User: How does this starting nanobody sit on its target, guanylate kinase from Microlunatus?

Target: MAAAALVLIGPSGAGKSTLLRALSAQLPDLRTVRTLTTRPRRPGETSDTHEFVDEAEFAERKSAALGVHRHYGHDYALPRLDSEPGHPVAACLRAVVLDRLRALHPDLYVVAAEAPVPDLLRRLRERGDLERAEPEVLAAELDHGRRLADLVVDTREPVPECLDRIREVWP

Nanobody: QVQLQESGGGLVQPGGSLRLSCAASGSISNIYYIGWYRQAPGKQRELVAAIYSGDITTYADSVKGRFTISRDNAKNTVYLQMNSLKPEDTAVYYCTAIDLFELKKYWGQGTQVTVSS

Expert: Every structure and binding verdict here comes from computed models of the interface, with nothing measured. Numbering is sequential along each chain, not an antibody scheme.

The binder's CDR3 lays I98, L100 and L103 along a target helix bearing V137, A140, E141 and H144. Its F101 and E102 reach the target's H71, Y72 and R94 region, and its K105 pairs with the target's E134 and E136. CDR1 and CDR2 lie farther along the helix, toward R147.

User: Changes are always in the binder, and the partners I name are the target's. Take Y to L at position 32, D to N at position 99 and L to T at position 100. Y32 touches H144, D99 has no lasting partner, and L100 meets A140, E141 and H144. Does binding survive intact?

Expert: No, it is predicted to weaken sharply, with no reliable placement on the target. Shrinking both residues that cover the target's H144 may be responsible.

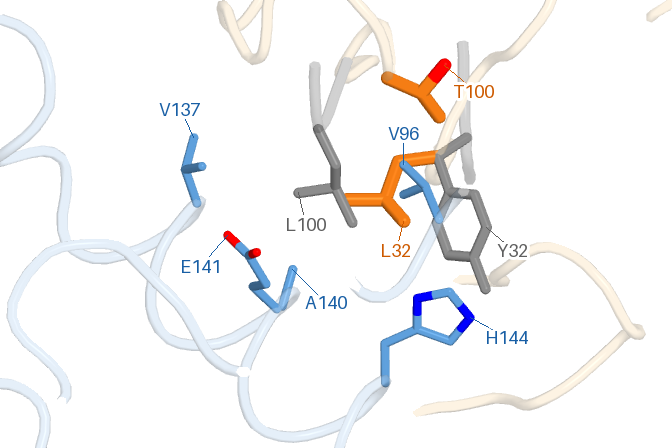
Binder changes L to T at position 100 and Y to L at position 32 near target A140 and H144, with old side chains gray, new ones orange and target residues blue. Each close-up shows one of several predicted models, with close polar atoms joined by dashes; the description keeps to bonds found in a majority of the models.

User: How would I to Y at position 98, L to I at position 103 and Y to V at position 106 affect engagement? I98 touches V137 and A140, L103 touches V137 and E141, and Y106 makes no steady contact.

Expert: Predicted engagement falls steeply, and no dependable pose emerges. Reshaping both residues around the target's V137 could spoil their fit.

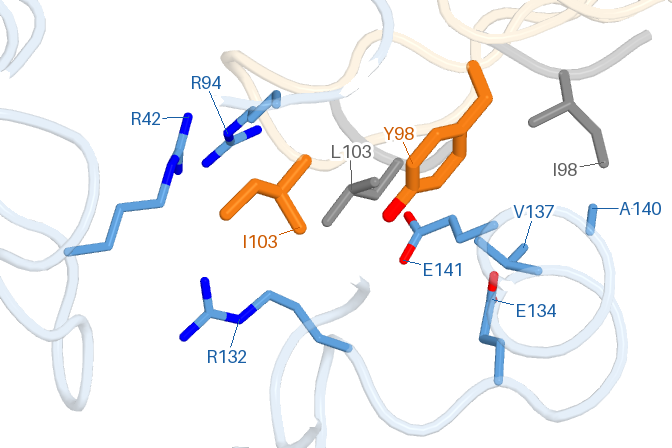
L to I at position 103 and I to Y at position 98, with target V137, A140 and E141.

User: Is Y to W at position 52, L to Y at position 100 and L to W at position 103 an improvement? Y52 rests on R147, and both leucines lie along the helix.

Expert: No, a large predicted step backward, with the pose uncertain. The bigger rings may crowd the interface.

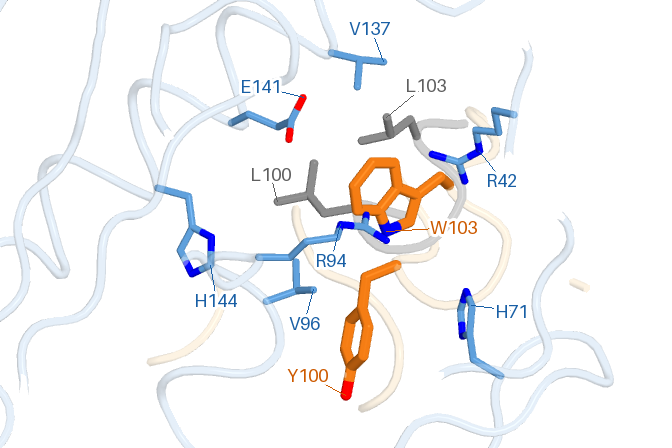
L to Y at position 100 and L to W at position 103, overlaid on the earlier pose near target V137, E141 and H144.

User: Does binding withstand Y to W at position 32, I to T at position 98 and L to V at position 100? Together, the old residues cover V137, A140, E141 and H144.

Expert: No, predicted binding drops heavily and no trustworthy pose remains. Shorter side chains at 98 and 100 might leave gaps, though the tryptophan could also be responsible.

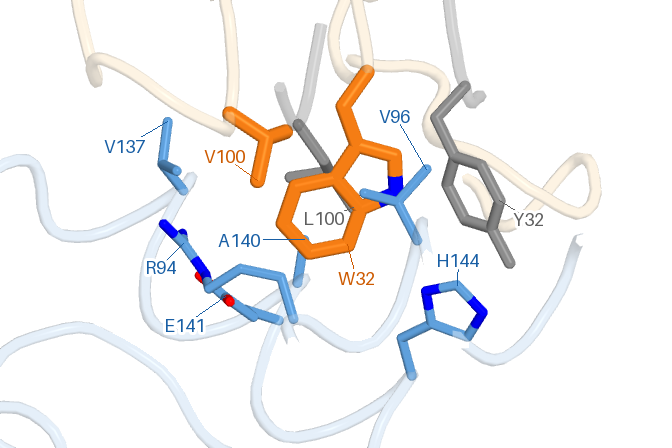
Y to W at position 32 and L to V at position 100, with target A140, E141 and H144.

User: What do Y to V at position 33, F to L at position 101 and K to R at position 104 do? Y33 touches A140, and K104 has no regular partner. F101 meets H69, H71 and V96, and hydrogen-bonds through its backbone to R94.

Expert: They strengthen predicted engagement, giving the best design so far. V33 only grazes the target's A140. L101 keeps V96 and R94 and adds a backbone bond to H71, while R104 and the L103 backbone reach the target's Y72. The binder's Y37 and Y52 leave E136 and R147, respectively. CDR3 may seat better, but no single change can take the credit.

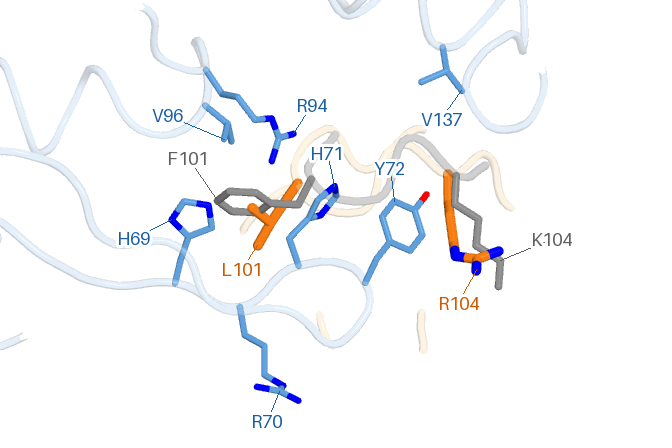
F to L at position 101 and K to R at position 104, with target H71, Y72, R94 and V96.

User: Do T to K at position 58, E to P at position 102 and R to K at position 104 improve on that? T58 makes no lasting contact, while R104 and the E102 backbone engage Y72.

Expert: No, the candidate is predicted to be far worse, with no clear placement. Proline lacks a backbone NH and restricts the loop, which could disturb the bond to the target's Y72.

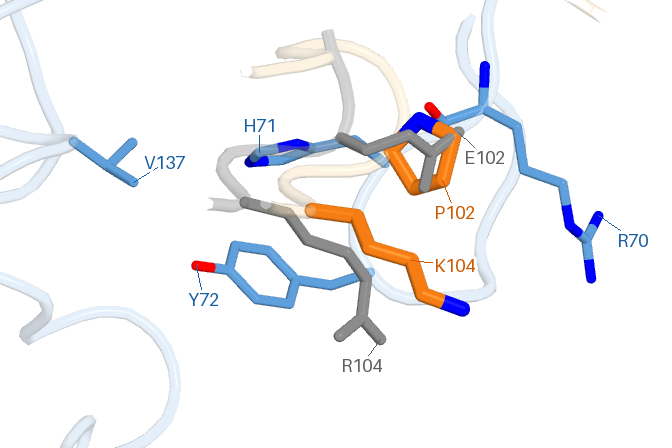
E to P at position 102 and R to K at position 104, with target H71 and Y72.

User: Does binding survive Y to L at position 52, L to E at position 103 and R to K at position 104? Y52 now touches D143, L103 meets V137 and Y72, and R104 meets Y72.

Expert: No, it weakens greatly in the prediction, and the pose is unresolved. Placing a negative charge near the target's V137 and E141 is one plausible cause.

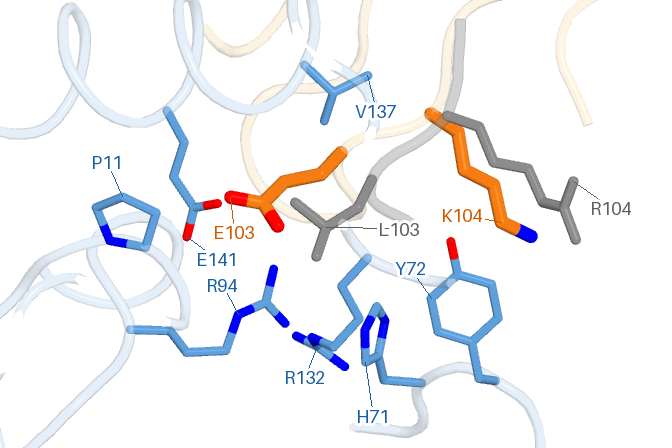
L to E at position 103 and R to K at position 104, overlaid on the earlier pose near target Y72, V137 and E141.

User: How would V to W at position 33 affect engagement? The valine just brushes A140.

Expert: It weakens predicted engagement. W33 rests on the target's A140, but the binder shifts. Its N30 gains H71, while its Y32 trades A140, D143 and H144 for V96. The bulky ring probably displaces its neighbor from the helix.

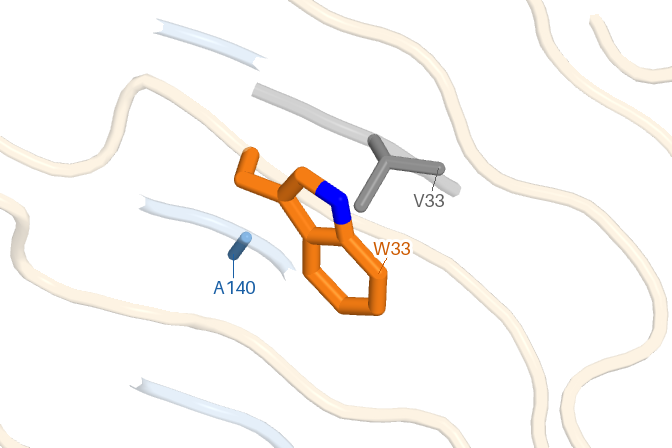
V to W at position 33, with target A140.

User: Is Y to A at position 32 an improvement? Y32 lies against A140, D143 and H144, hydrogen-bonding to D143, R147 and the H144 backbone.

Expert: No, a large predicted setback, leaving no credible pose. This lone change removes both ring and hydroxyl, suggesting that Y32 anchors the binder.

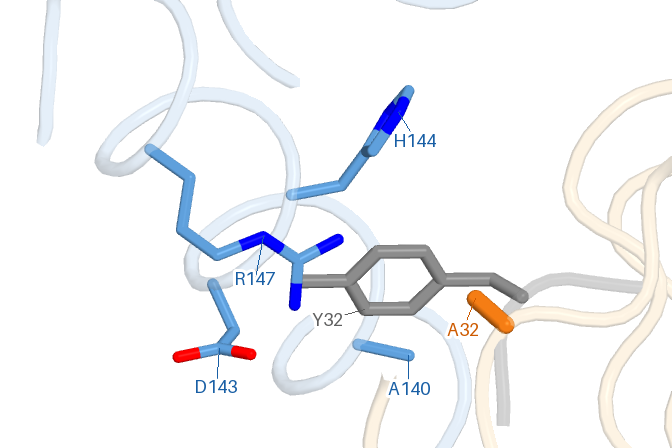
Y to A at position 32, with target D143, H144 and R147.

User: Does binding hold with N to G at position 30 and D to G at position 55? N30 skims V96, and D55 has no steady partner.

Expert: Yes, and it is predicted to improve, so both changes join the best design so far. Neither glycine holds a contact. The binder's L103 now leans on the target's Y72, while its E102 loses a backbone bond there. These contacts do not clearly explain the gain.

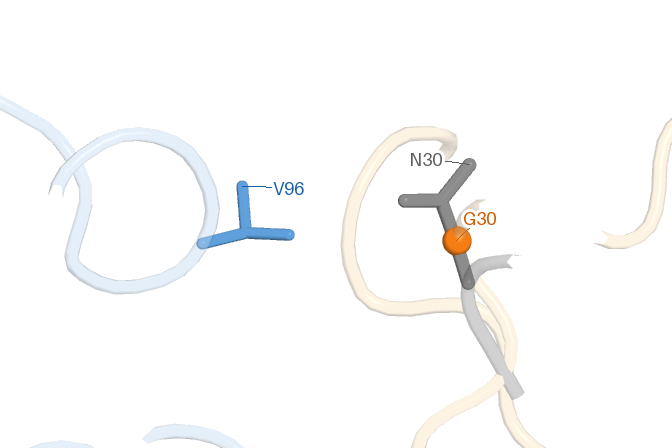
N to G at position 30, with target V96.

User: How about I to A at position 98, L to V at position 100 and L to S at position 101? I98 and L100 span the helix from E136 to H144, and L101 meets H69, H71 and V96.

Expert: Predicted engagement is much weaker, without a reliable pose. Trimming all three probably removes too much nonpolar surface.

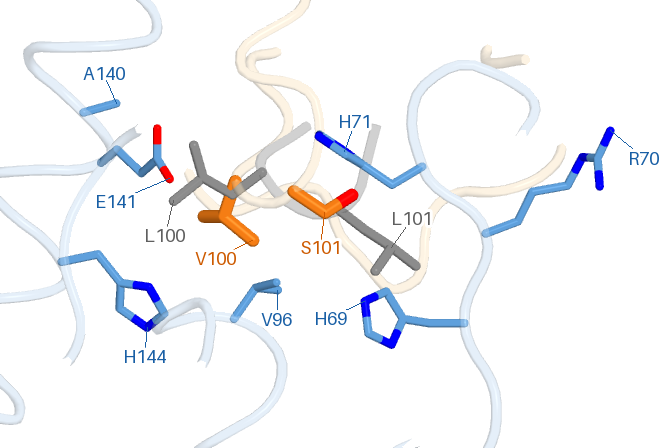
L to S at position 101 and L to V at position 100, overlaid on the earlier pose near target H71, V96 and H144.

User: Does Y to K at position 32 beat the best design so far? Y32 touches A140 and H144 and bonds to D143 and R147.

Expert: No, it is predicted to be far worse. K32 touches the target's V96 and H144 and forms a salt bridge with the target's D99, while the binder's L103 loses E141. The new charge pair apparently cannot replace tyrosine's hydrogen bonds.

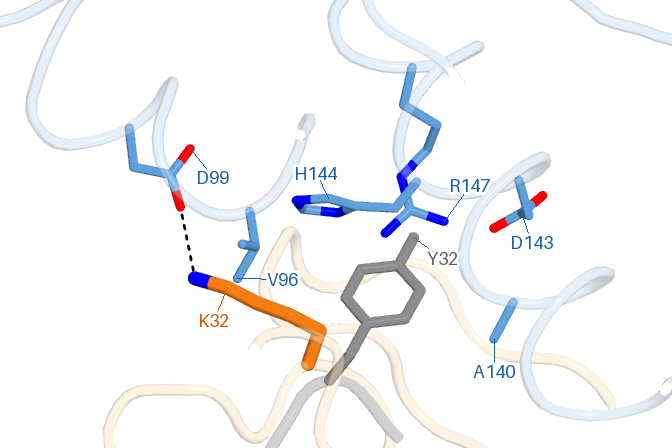
Y to K at position 32, with target D99, D143, H144 and R147.

User: Does binding survive K to L at position 105? K105 lies against E136 and forms a salt bridge with it.

Expert: Yes, and predicted binding improves, making this the best design so far. L105 still rests on the target's E136. Exposed salt bridges often contribute little, so leucine against the glutamate's carbon stem may serve better.

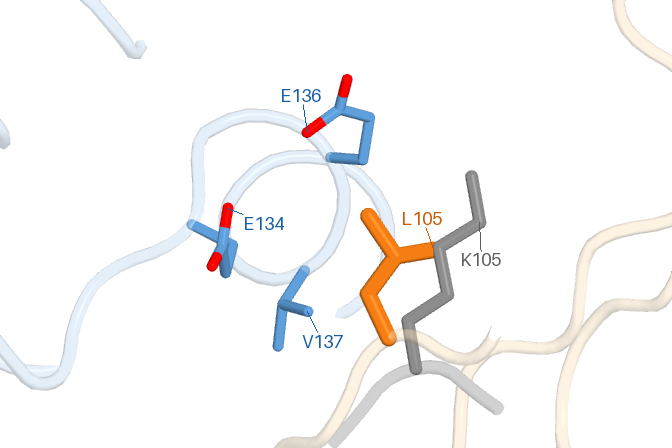
K to L at position 105, with target E134, E136 and V137.

User: How would L to I at position 103 alone affect engagement? L103 touches H71, Y72, V137 and E141, with a backbone bond to Y72.

Expert: It sharply weakens predicted engagement. I103 keeps only the target's E141, though the binder's Y37 regains E136. Isoleucine branches closer to the backbone, so shape probably matters here beyond hydrophobicity.

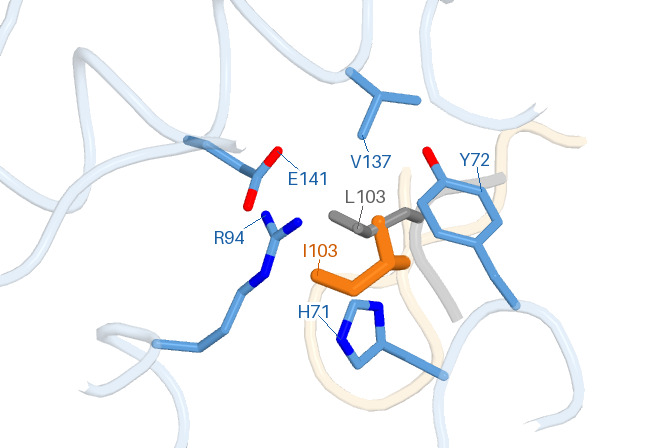
L to I at position 103, with target H71, Y72, V137 and E141.

User: Are Y to N at position 52 and L to N at position 101 an improvement? Y52 touches D143, and the L101 backbone bonds to R94.

Expert: No, a predicted step backward. N52 has no lasting contact, and N101 only grazes the target's H71 and V96. The binder gains contacts around E134 and E136, but its Y32 loses D143, H144 and R147. Either change might loosen that anchor.

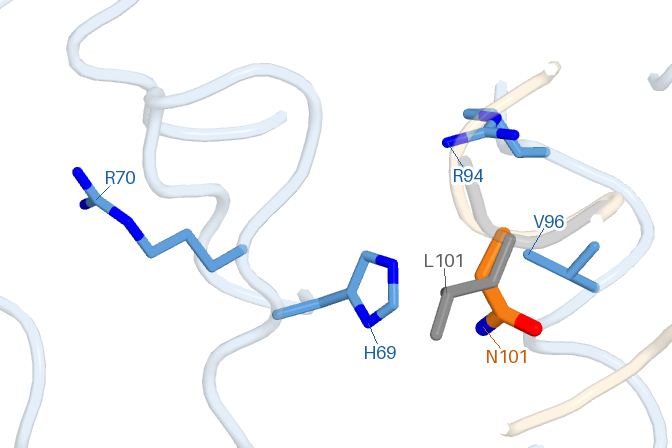
L to N at position 101, with target H69, R94 and V96.

User: Does binding survive L to Y at position 103, where leucine links H71 and Y72 to the helix?

Expert: No, it is predicted to weaken. Y103 hydrogen-bonds to the target's R94 and touches R132 and V137, but leaves H71 and Y72. The pose shifts, and the binder's Y32 loses its bonds to D143 and R147. The ring seems to need a different seat.

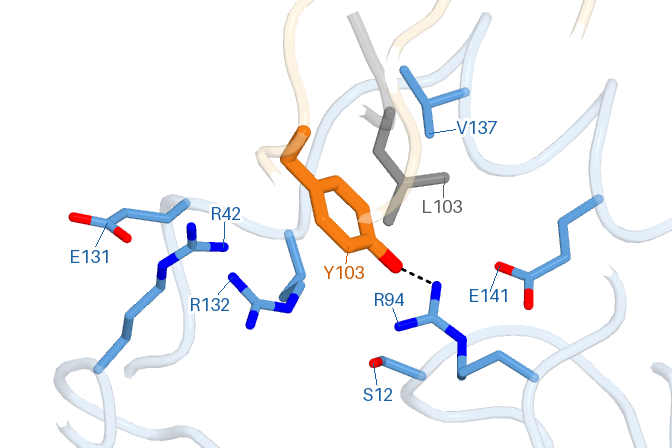
L to Y at position 103, with target R94, R132 and V137.

User: What do I to V at position 98 and L to F at position 103 do? I98 touches E136, V137 and A140, and L103 meets H71, Y72, V137 and E141.

Expert: They weaken predicted engagement. V98 keeps the same partners, while F103 swaps the target's H71 and Y72 for R94. The binder's L100 and L101 lose their backbone bonds to R94. The ring is the likelier cause, though it is not isolated.

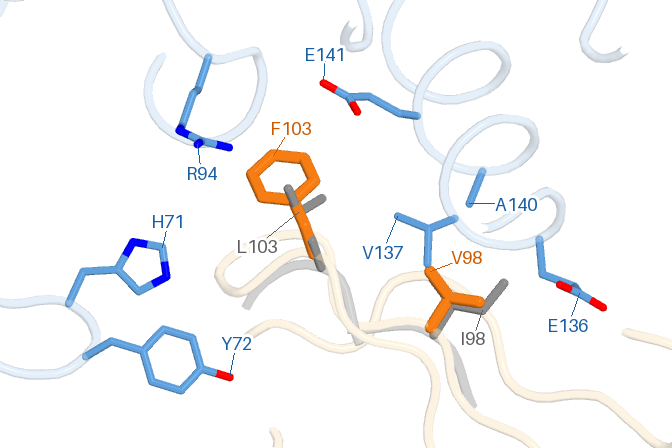
L to F at position 103 and I to V at position 98, with target Y72, R94 and V137.

User: Which design is best overall, and what does this target want?

Expert: The best carries G30, V33, G55, L101, R104 and L105. Its predicted binding is far better than the start's, with moderate confidence in the interface.

Final design: QVQLQESGGGLVQPGGSLRLSCAASGSISGIYVIGWYRQAPGKQRELVAAIYSGGITTYADSVKGRFTISRDNAKNTVYLQMNSLKPEDTAVYYCTAIDLLELRLYWGQGTQVTVSS

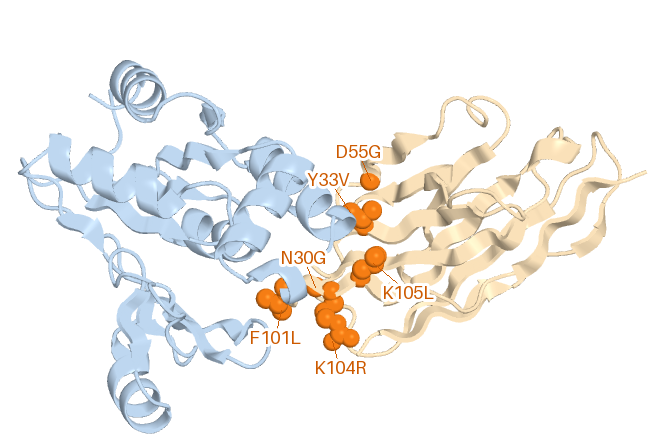
The final complex, with the target pale blue, the binder pale orange and side chains differing from the start as orange spheres.

The predictions favor tyrosine at binder position 32, lying on the target's H144 and hydrogen-bonding to D143 and R147, with the binder's Y52 alongside. They favor leucine at 103, bridging the target's H71 and Y72 to V137 and E141. Medium nonpolar side chains at binder positions 98, 100 and 101 appear to suit the site, though these only change in combinations. The CDR3 backbone adds bonds to the target's R94 and Y72. Leucine at 105 outperforms lysine against the target's E136, which pairs with the binder's R45 in the final model.

The predictions argue against alanine or lysine at 32, tryptophan at 33, isoleucine or rings at 103, and trimming several nonpolar CDR3 residues together.